The target is a Rieske domain-containing protein from Cytophagales: MDRKQFIKACGISCLGLSTATFSLSGCASVYSVQGSVSDKTISFPKESFFETKKSGEKIARQVVVVNVDNLKFPVAVYDDGNDKYTAVWLKCSHQGNEVSVHGDSLSCSAHGSAYDRSGKVTKGPAKEDLRKFNVRSDETTIFIQLA

The starting antibody Fv, numbered sequentially along each chain (H: heavy, L: light; target residues unprefixed): VH: EVQLQQSGPELVQPGASVKISCKTSGYISIVLWFHWVKQSHGKSLEWIGGIRPLGGITSYKQSFKDKATLTVDKSSSTAYMELNSLTSEDSAVYYCATGTTAYWGQGTLVTVSA VL: DILLTQSPAILSVSPGERVSFSCRASQSVENYLHWFQQRINGSPRLLIEYATNLASGIPSRFSGSGSGTDFTLTINSVESEDIADYYCQQMDSRTLTFGSGTKLEIK

Modelled complex:
């Protein structure tokens, strides 16, 4: 997990110095994973959507942030159910700042543009939707098509 | 490779229930969606619903919401579909498939006798 | 709900001919459109996934094209083993939907 991506996704840098204040703020981190790149395709494990507890119990995530060495900004991937996924590039369509993930919503802190989990603009100043990528999967792996 | 083996044919009376099994072999994962599909004789394929074992998440076609119940036994890697209150309109072949729909069971014929 | 309309209902062609199957969605399904073959008494068999990708083990005479609402399955040179019903299938976050199918007959 990249601490820089973790901090940007969560916005923890906005919290005060008190650990009690930080804990009471309840800032939740977004899980991230390193994607593998081959021939304009990013791949990452389908298991990234699940956390395995010590007991062996698995807990599902709705979103995973995929870090990619050859992309300036990560890709948010949402689990839409029925083995369908939505992949959205976390580059703000207003001025190209990084977009933060907040559950089912996406926002850019620079000027307050917001997007839904499909990348569609919900609040300006952005006027264009975020870039989406086509996604396919097999039984173990999710593939994001960059081209 | 994933292989799906379904339980054998069922001949049942109207008003009864039937429970069809779909056992996975090869790769096994509780994160995998399983889908159930109905095909009446000479008709097209009709999705019934799907289940993801983790979290017990189910999704049903509205017309089957009160007809079918989907469950999974993780210890035996077996998905189940129970059909209740059977009528002659429920006579069909029923398939299970993986969430990618790349792998299908052989089908289970259910015949509801008049 | 998304409706998939397949046309025609029946295709009757000679061996070696090129044949195309049409599937139209009532609203965009992006690339989440799959094609299946079902021979008599057989289970559905995946041919094309995500509109254009040939599934593992499927002969190269099969191809898929389209995106959004209009999709085509093509057999470049039909063989006798291709006698079957052909279905398109879409997947959205709420449902899976199949088309009504196109029956391929070989003269």
């Amino acid at each position: 997990m990249d601490r820089k991506q973790f901090i940007k996704a969560c916005g923890i840098s906005c919290l005060g110095l008190s650990t009690a204040t930080f804990s009471l703020s309840g800032c939740a981190s977004v899980y991230s994973v390193q994607g593998s790149v081959s021939d304009k395709t990013i791949s990452f494990p389908k298991e990234s959507f699940f956390e395995t507890k010590k007991s062996g119990e698995k807990i599902a995530r709705q979103v995973v942030v995929v870090n990619v060495d050859n992309l300036k900004f990560p890709v948010a991937v949402y689990d839409d159910g029925n083995d369908k996924y939505t992949a959205v590039w976390l580059k703000c369509s207003h001025q190209g700042n990084e977009v933060s993930v907040h559950g089912d919503s996406l926002s850019c802190s620079a000027h307050g543009s917001a997007y839904d989990r499909s990348g569609k603009v919900t609040k300006g100043p952005a006027k264009e939707d975020l870039r989406k990528f086509n996604v396919r999967s097999d039984e173990t792996t999710i593939f994001i098509q960059l081209a | 490779e994933v292989q799906l083996q379904q339980s054998g044919p069922e001949l049942v009376q109207p008003g009864a229930s039937v429970k069809i099994s779909c056992k996975t072999s090869g790769y096994i994962s509780i994160v995998l969606w399983f889908h159930w599909v109905k095909q009446s004789h000479g008709k097209s394929l009709e999705w019934i619903g799907g289940i993801r074992p983790l979290g017990g998440i189910t999704s049903y076609k509205q017309s089957f919401k009160d007809k079918a119940t989907l469950t999974v036994d993780k210890s035996s890697s077996t998905a189940y579909m129970e059909l209740n209150s059977l009528t002659s309109e429920d006579s069909a072949v029923y398939y299970c498939a993986t969430g990618t729909t790349a792998y299908w069971g052989q089908g289970t014929l259910v015949t509801v006798s008049a | 709900d998304i409706l998939l309309t397949q046309s025609p209902a029946i295709l009757s062609v000679s061996p070696g001919e090129r044949v195309s199957f049409s599937c139209r969605a009532s609203q965009s399904v992006e690339n989440y459109l799959h094609w299946f073959q079902q021979r008599i008494n057989g289970s559905p068999r995946l041919l094309i996934e995500y509109a254009t990708n040939l599934a593992s083990g499927i002969p190269s005479r099969f191809s898929g094209s389209g995106s959004g609402t209009d999709f085509t399955l093509t057999i470049n040179s039909v063989e006798s083993e291709d006698i079957a019903d052909y279905y398109c299938q879409q997947m959205d976050s709420r449902t899976l939907t199949f088309g009504s199918g196109t029956k391929l007959e070989i003269k």

All structures and binding outcomes here are computed predictions, not measurements.

## Mutant 1

Q: Is the starting binder improved by H:A102L, L:Y50K and L:R94I?

A: It appears not; predicted binding worsens sharply. No reliable pose emerges, so the new contacts are unknown. In CDR-L2, L:Tyr50 originally lies against Arg136 and hydrogen-bonds to the Ser137 backbone, whereas H:Ala102 and L:Arg94 only graze the target. Lysine may repel Arg136, though no change is tested alone.

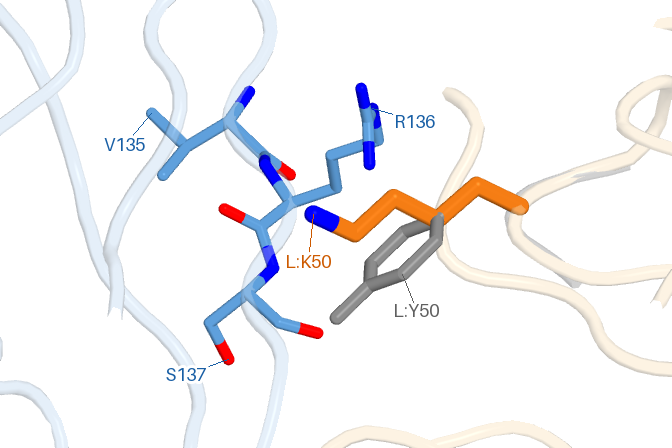
L:Y50K, overlaid on the earlier pose near Val135, Arg136 and Ser137, with the old side chain gray, the new orange and target residues blue. In every panel, a dashed line is a polar contact in that particular model; a bond that most other predictions lack is treated as absent in the text.

## Mutant 2

Q: Assess whether H:Y103R damages binding.

A: It doesn't; predicted binding improves. In CDR-H3, H:Tyr103 rests against Glu139. Arginine keeps that contact and adds a salt bridge, which plausibly outweighs the hydrogen bond H:Thr100 loses to the same glutamate. This mutant becomes the baseline.

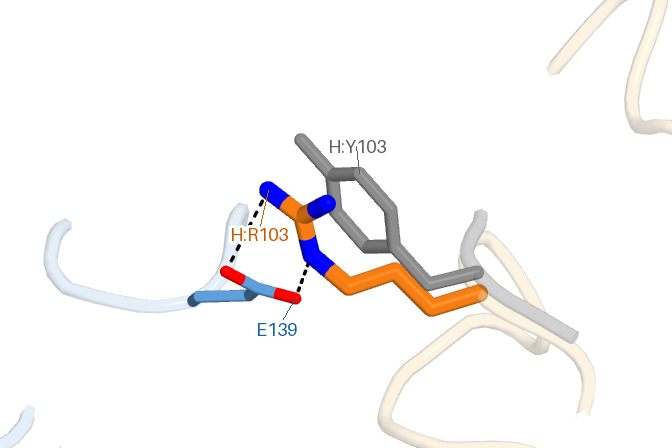
H:Y103R beside Glu139.

## Mutant 3

Q: Would H:L32R make a stronger or a weaker candidate?

A: Much weaker, the prediction suggests. Like the leucine, this CDR-H1 arginine touches Glu139, and it adds a salt bridge. However, its neighbours suffer: H:Tyr27 and H:Trp33 lose hydrogen bonds to Glu47 and Asp83, and H:Ile30 leaves Phe50. A long, positive side chain may fit poorly so near Lys46.

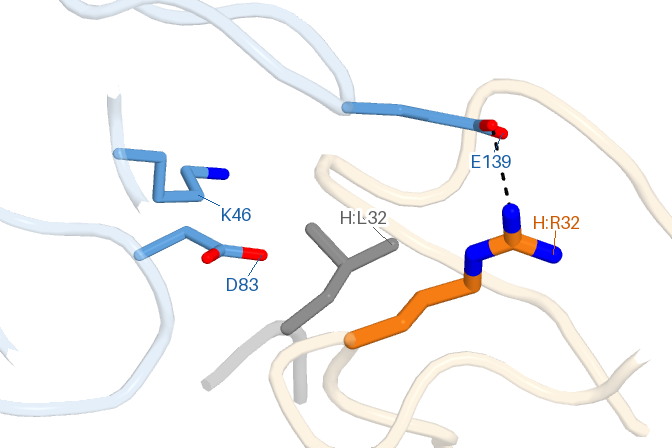
H:L32R with Lys46, Asp83 and Glu139.

## Mutant 4

Q: Can I order L:Y50N, L:D92T and L:S93K without worrying about losing binding?

A: No, predicted binding drops steeply, and the model finds no convincing pose. The baseline has L:Tyr50 against Arg136 and, in CDR-L3, L:Asp92 making a backbone hydrogen bond with Asn82 and L:Ser93 touching Asp80. Altering both loops may remove too much support, but the changes' effects cannot be separated.

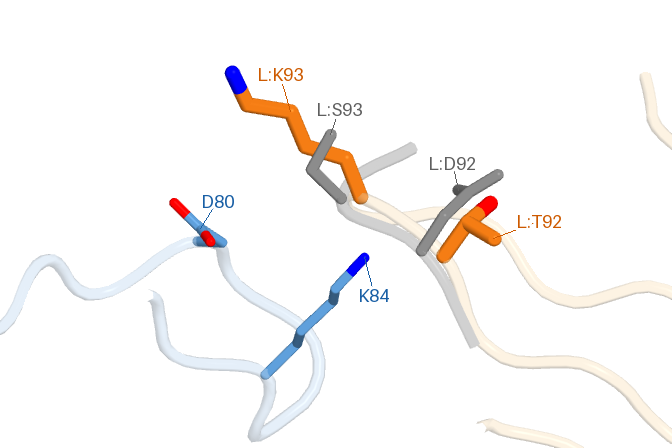
L:S93K and L:D92T with Asp80 and Lys84.

## Mutant 5

Q: Which binds more tightly, the baseline or the mutant with L:E30D and L:Y50P?

A: The baseline is predicted to. In CDR-L1, the shorter L:Asp30 preserves the salt bridge to Lys132. L:Pro50 only brushes Val135, giving up tyrosine's contacts with Arg136 and Ser137. That makes proline the likelier cause, despite a new salt bridge from L:Glu49 to Arg136.

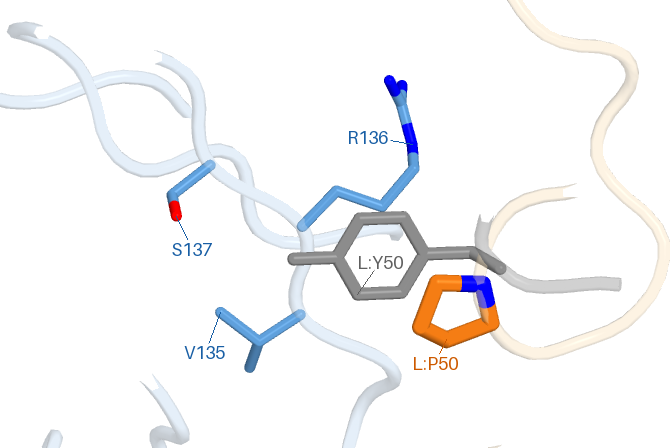
L:Y50P with Val135, Arg136 and Ser137.

## Mutant 6

Q: Is the baseline improved by H:I30L and L:D92Y?

A: It appears not; predicted binding worsens. In CDR-H1, H:Leu30 meets Phe50 and Lys58 just as isoleucine does. The backbone hydrogen bond at L:92 switches from Asn82 to Lys84, and L:Ser93 leaves Asp80. The bulky tyrosine may shift CDR-L3, although a subtler cost from leucine remains possible.

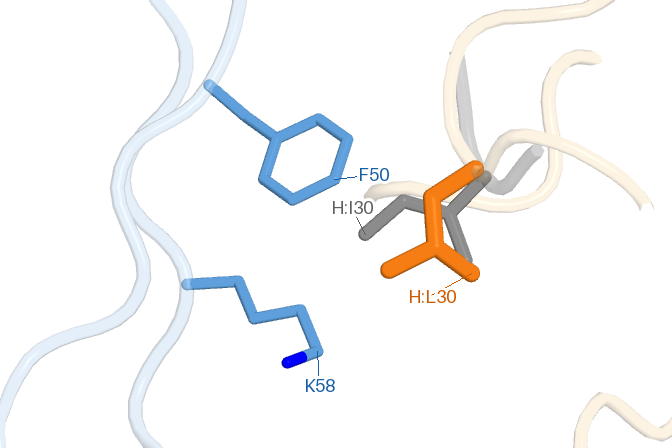
H:I30L with Phe50 and Lys58.

## Mutant 7

Q: Assess whether L:Y50F damages binding.

A: It does; modelled binding suffers. Phenylalanine still lies against Arg136 and also meets Val135, but it lacks the hydroxyl that bonds to the Ser137 backbone. This single change suggests that the ring alone is not enough.

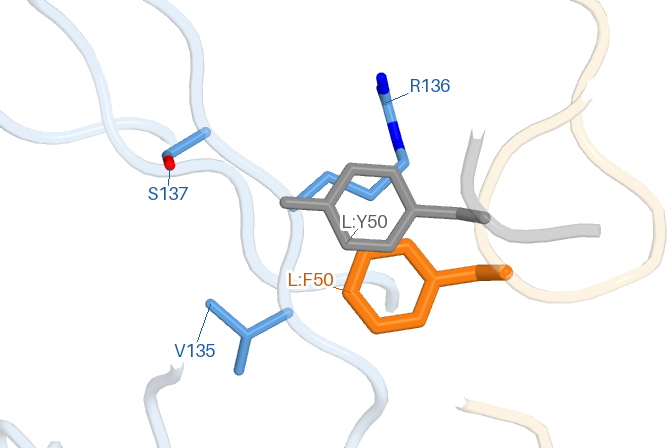
L:Y50F with Val135, Arg136 and Ser137.

## Mutant 8

Q: Would H:L32S with L:N53F make a stronger or a weaker candidate?

A: Stronger, by prediction. Where H:Leu32 simply leans on Glu139, serine hydrogen-bonds to that residue's backbone and to Lys46. In CDR-L2, L:Asn53 hardly reaches Arg136, whereas phenylalanine packs against it, as aromatic rings often do with arginine. Either change could supply the gain, and both enter the baseline.

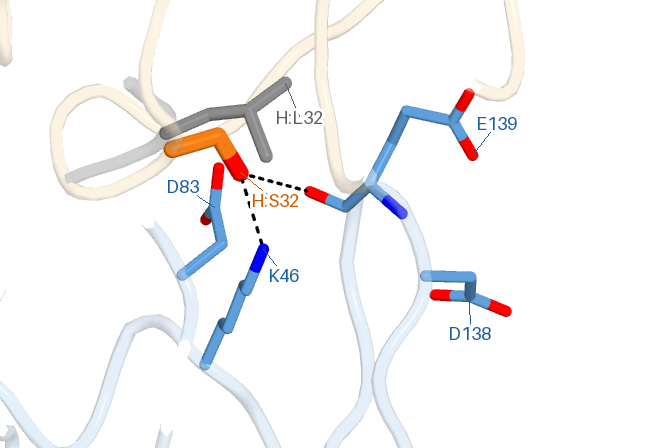
H:L32S with Lys46, Asp83, Asp138 and Glu139.

## Mutant 9

Q: Can I order H:S32D, H:S59T and H:A102R without worrying about losing binding?

A: Yes, predicted binding holds about steady. H:Asp32 trades serine's hydrogen bonds for a salt bridge to Lys46, but sits near the like-charged Asp83. Unlike alanine, H:Arg102 bonds to the Ser137 backbone, touches Asp138 and pairs with Glu139. In CDR-H2, H:Thr59 remains marginal to Asn82. Gains and costs may cancel, and the baseline stays.

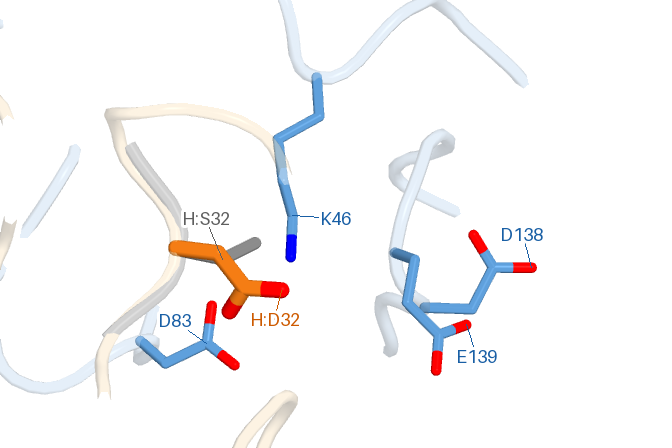
H:S32D with Lys46, Asp83, Asp138 and Glu139.

## Mutant 10

Q: Which binds more tightly, the baseline or H:G99A?

A: Neither; the predictions look equivalent. Glycine and alanine both just skim Asp83 from CDR-H3. H:Thr100 gains contact with Asp83 while L:Tyr50 loses its bond to Ser137, so that bond's loss is not always costly. The change is not kept.

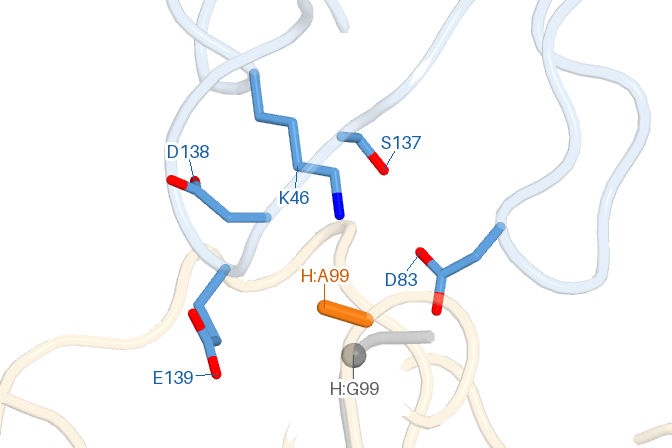
H:G99A with Lys46, Asp83, Ser137, Asp138 and Glu139.

## Mutant 11

Q: Is the baseline improved by H:V31F?

A: It appears not; computed binding worsens. In CDR-H1, H:Val31 nestles against Lys46, Phe49 and Phe50. Phenylalanine keeps Phe50 but exchanges the others for Glu47, and H:Tyr27 and H:Ser29 lose contact with Thr140 and Lys46, respectively. The ring seems too large for valine's niche.

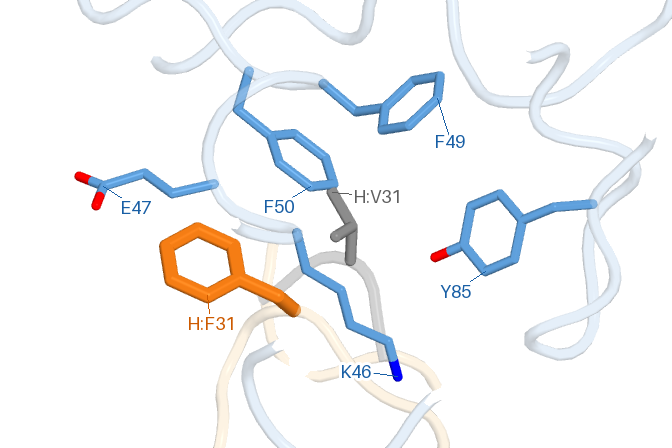
H:V31F with Lys46, Glu47, Phe49, Phe50 and Tyr85.

## Mutant 12

Q: Assess whether H:F34Y, H:T100R and H:R103Y together damage binding.

A: They don't; predicted binding improves. H:Thr100 only grazes Asp83 and Ser137. Arginine packs against both and Asp138, bonds to the Ser137 backbone and forms a salt bridge with Glu139, at the price of approaching Lys46. The restored H:Tyr103 gives up its salt bridge but touches and hydrogen-bonds to Glu139. Neither residue at H:34 makes lasting target contact.

H:Ser32 loses its bond to Lys46, while H:His35 gains one to Asp83. Moving the positive charge deeper into this acidic patch plausibly helps, though no change is isolated. All three enter the baseline.

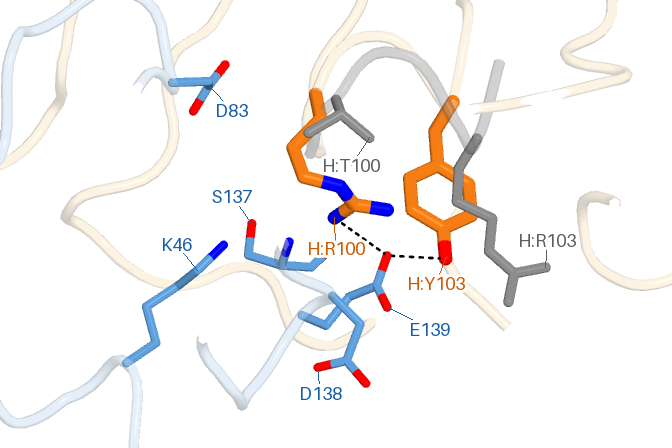
H:T100R and H:R103Y with Lys46, Asp83, Ser137, Asp138 and Glu139.

## Mutant 13

Q: Would H:Y27H with H:V31Y make a stronger or a weaker candidate?

A: Far weaker, the model suggests. In CDR-H1, H:Tyr27 hydrogen-bonds to Glu47 and rests on Glu139 and Thr140; the shorter histidine holds none of these. H:Tyr31 loses valine's contact with Phe49, as phenylalanine did, and H:Trp33 lets go of Asp83. Both changes may contribute.

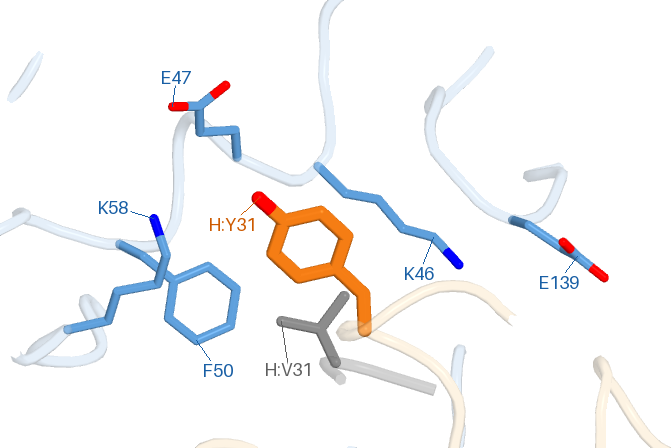
H:V31Y with Lys46, Glu47, Phe50, Lys58 and Glu139, the old binder overlaid on the new pose.

## Mutant 14

Q: Can I order H:R52E, L:N31K and L:R94P without worrying about losing binding?

A: No, binding is expected to fall sharply, and no dependable pose is found. In CDR-H2, H:Arg52 pairs with Asp79, which glutamate would probably repel. L:Asn31 touches Asn134, and L:Arg94 makes a backbone hydrogen bond with Asn82 that proline could disrupt. Any of these changes might be responsible.

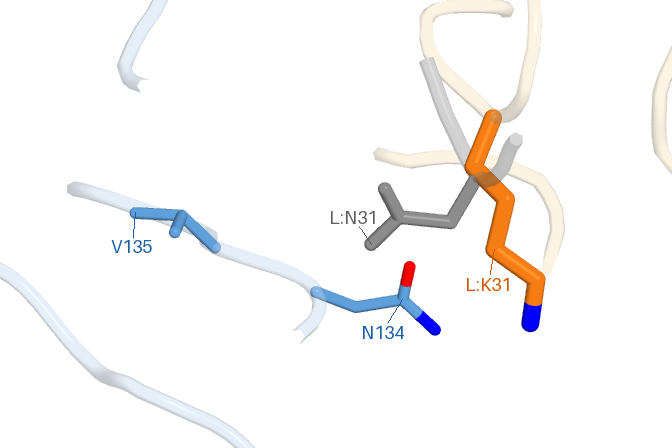
L:N31K with Asn134 and Val135.

## Mutant 15

Q: Which binds more tightly, the baseline or the mutant with H:I28F and L:F53L?

A: The baseline, by a wide predicted margin. L:Leu53 scarcely reaches Arg136, where phenylalanine packs well, and H:Phe28 loses isoleucine's faint contact with Glu139. Elsewhere, the H:Arg100 salt bridge and the H:His35 bond to Asp83 disappear. The damage thus seems to spread beyond the changed positions, and its source is uncertain.

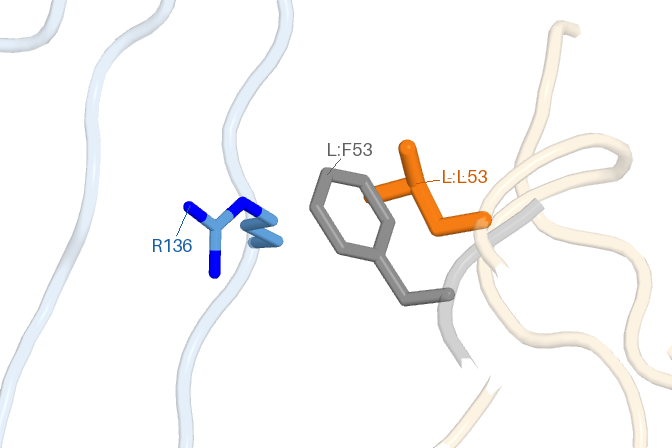
L:F53L beside Arg136.

## Mutant 16

Q: Is the baseline improved by H:S32F and L:F53Y?

A: It appears not; predicted binding worsens, although both residues gain contacts. L:Tyr53 stays against Arg136 and adds a hydrogen bond. H:Phe32 presses on Lys46 and Glu139, where serine now makes little contact. However, H:Tyr27 loses Glu139 and Thr140, and H:Val31 loses Phe49. As with arginine, bulk at H:32 may displace its neighbours, though the tyrosine cannot be cleared.

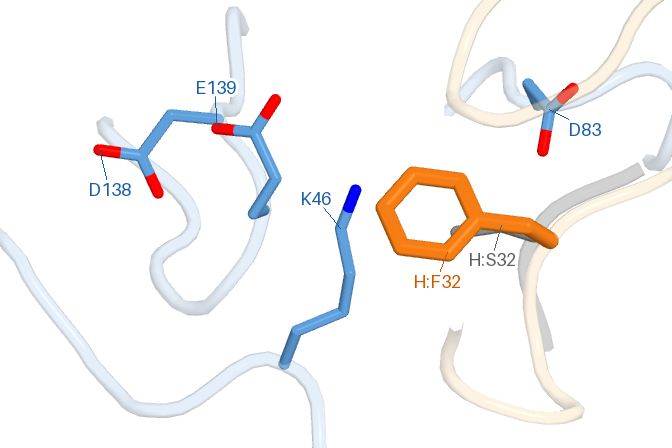
H:S32F with Lys46, Asp83, Asp138 and Glu139.

## Mutant 17

Q: Assess whether H:L54T with L:M91L damages binding.

A: It does; predicted binding suffers badly. In CDR-H2, H:Leu54 covers Phe50, Lys58 and Ala60, and the smaller, more polar threonine no longer reaches Ala60. In CDR-L3, L:Leu91 sits closer against Asn82 and Lys84 than methionine does. H:Tyr27 also loses Glu47 and Glu139. Poorer hydrophobic cover is a plausible cause, but is not isolated.

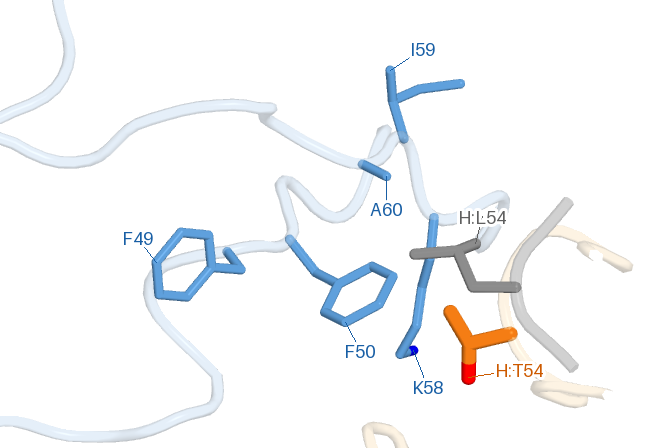
H:L54T with Phe49, Phe50, Lys58, Ile59 and Ala60.

## The resulting design

Mutant 12 is the best overall, with a confidently modelled interface and far better predicted binding than the start. It carries H:L32S, H:F34Y, H:T100R and L:N53F, with H:103 back to tyrosine.

Its sequence: VH: EVQLQQSGPELVQPGASVKISCKTSGYISIVSWYHWVKQSHGKSLEWIGGIRPLGGITSYKQSFKDKATLTVDKSSSTAYMELNSLTSEDSAVYYCATGRTAYWGQGTLVTVSA VL: DILLTQSPAILSVSPGERVSFSCRASQSVENYLHWFQQRINGSPRLLIEYATFLASGIPSRFSGSGSGTDFTLTINSVESEDIADYYCQQMDSRTLTFGSGTKLEIK

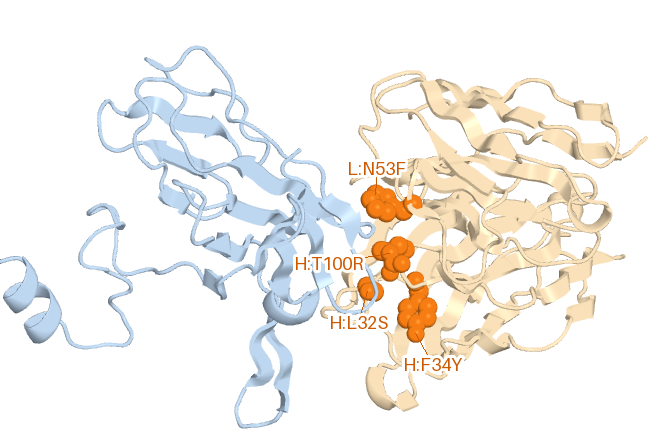
The final complex, with the target pale blue, the binder pale orange and side chains that differ from the start as orange spheres.

## What the target wants

At the acidic patch around Asp83, Asp138 and Glu139, the predictions favor an arginine from CDR-H3, in the best design H:Arg100 supported by H:Tyr103. Around Phe50 they favor aliphatic side chains: H:Ile30, a compact H:Val31 and H:Leu54. H:Tyr27 supplies the reach to Glu47, and H:32 does best small and polar. Beside Arg136 they favor aromatic rings at L:53 and L:50, the latter with its hydroxyl.

The best design also retains the pairing of H:Arg52 with Asp79 and L:Glu30 with Lys132. H:Trp33, H:His35 and the CDR-L3 backbone hold the Asn82 loop, and L:Tyr32 bonds to the backbone of Tyr85 and Val135. Several of these are never varied, so their support comes from the modelled structure alone.

The predictions argue against rings at H:31, bulky residues at H:32 and replacing L:Tyr50. Less certainly, they disfavor reversing the charge at H:52 or shrinking H:27, H:54 or L:53. Above all, be wary of a new contact that costs neighbouring residues theirs.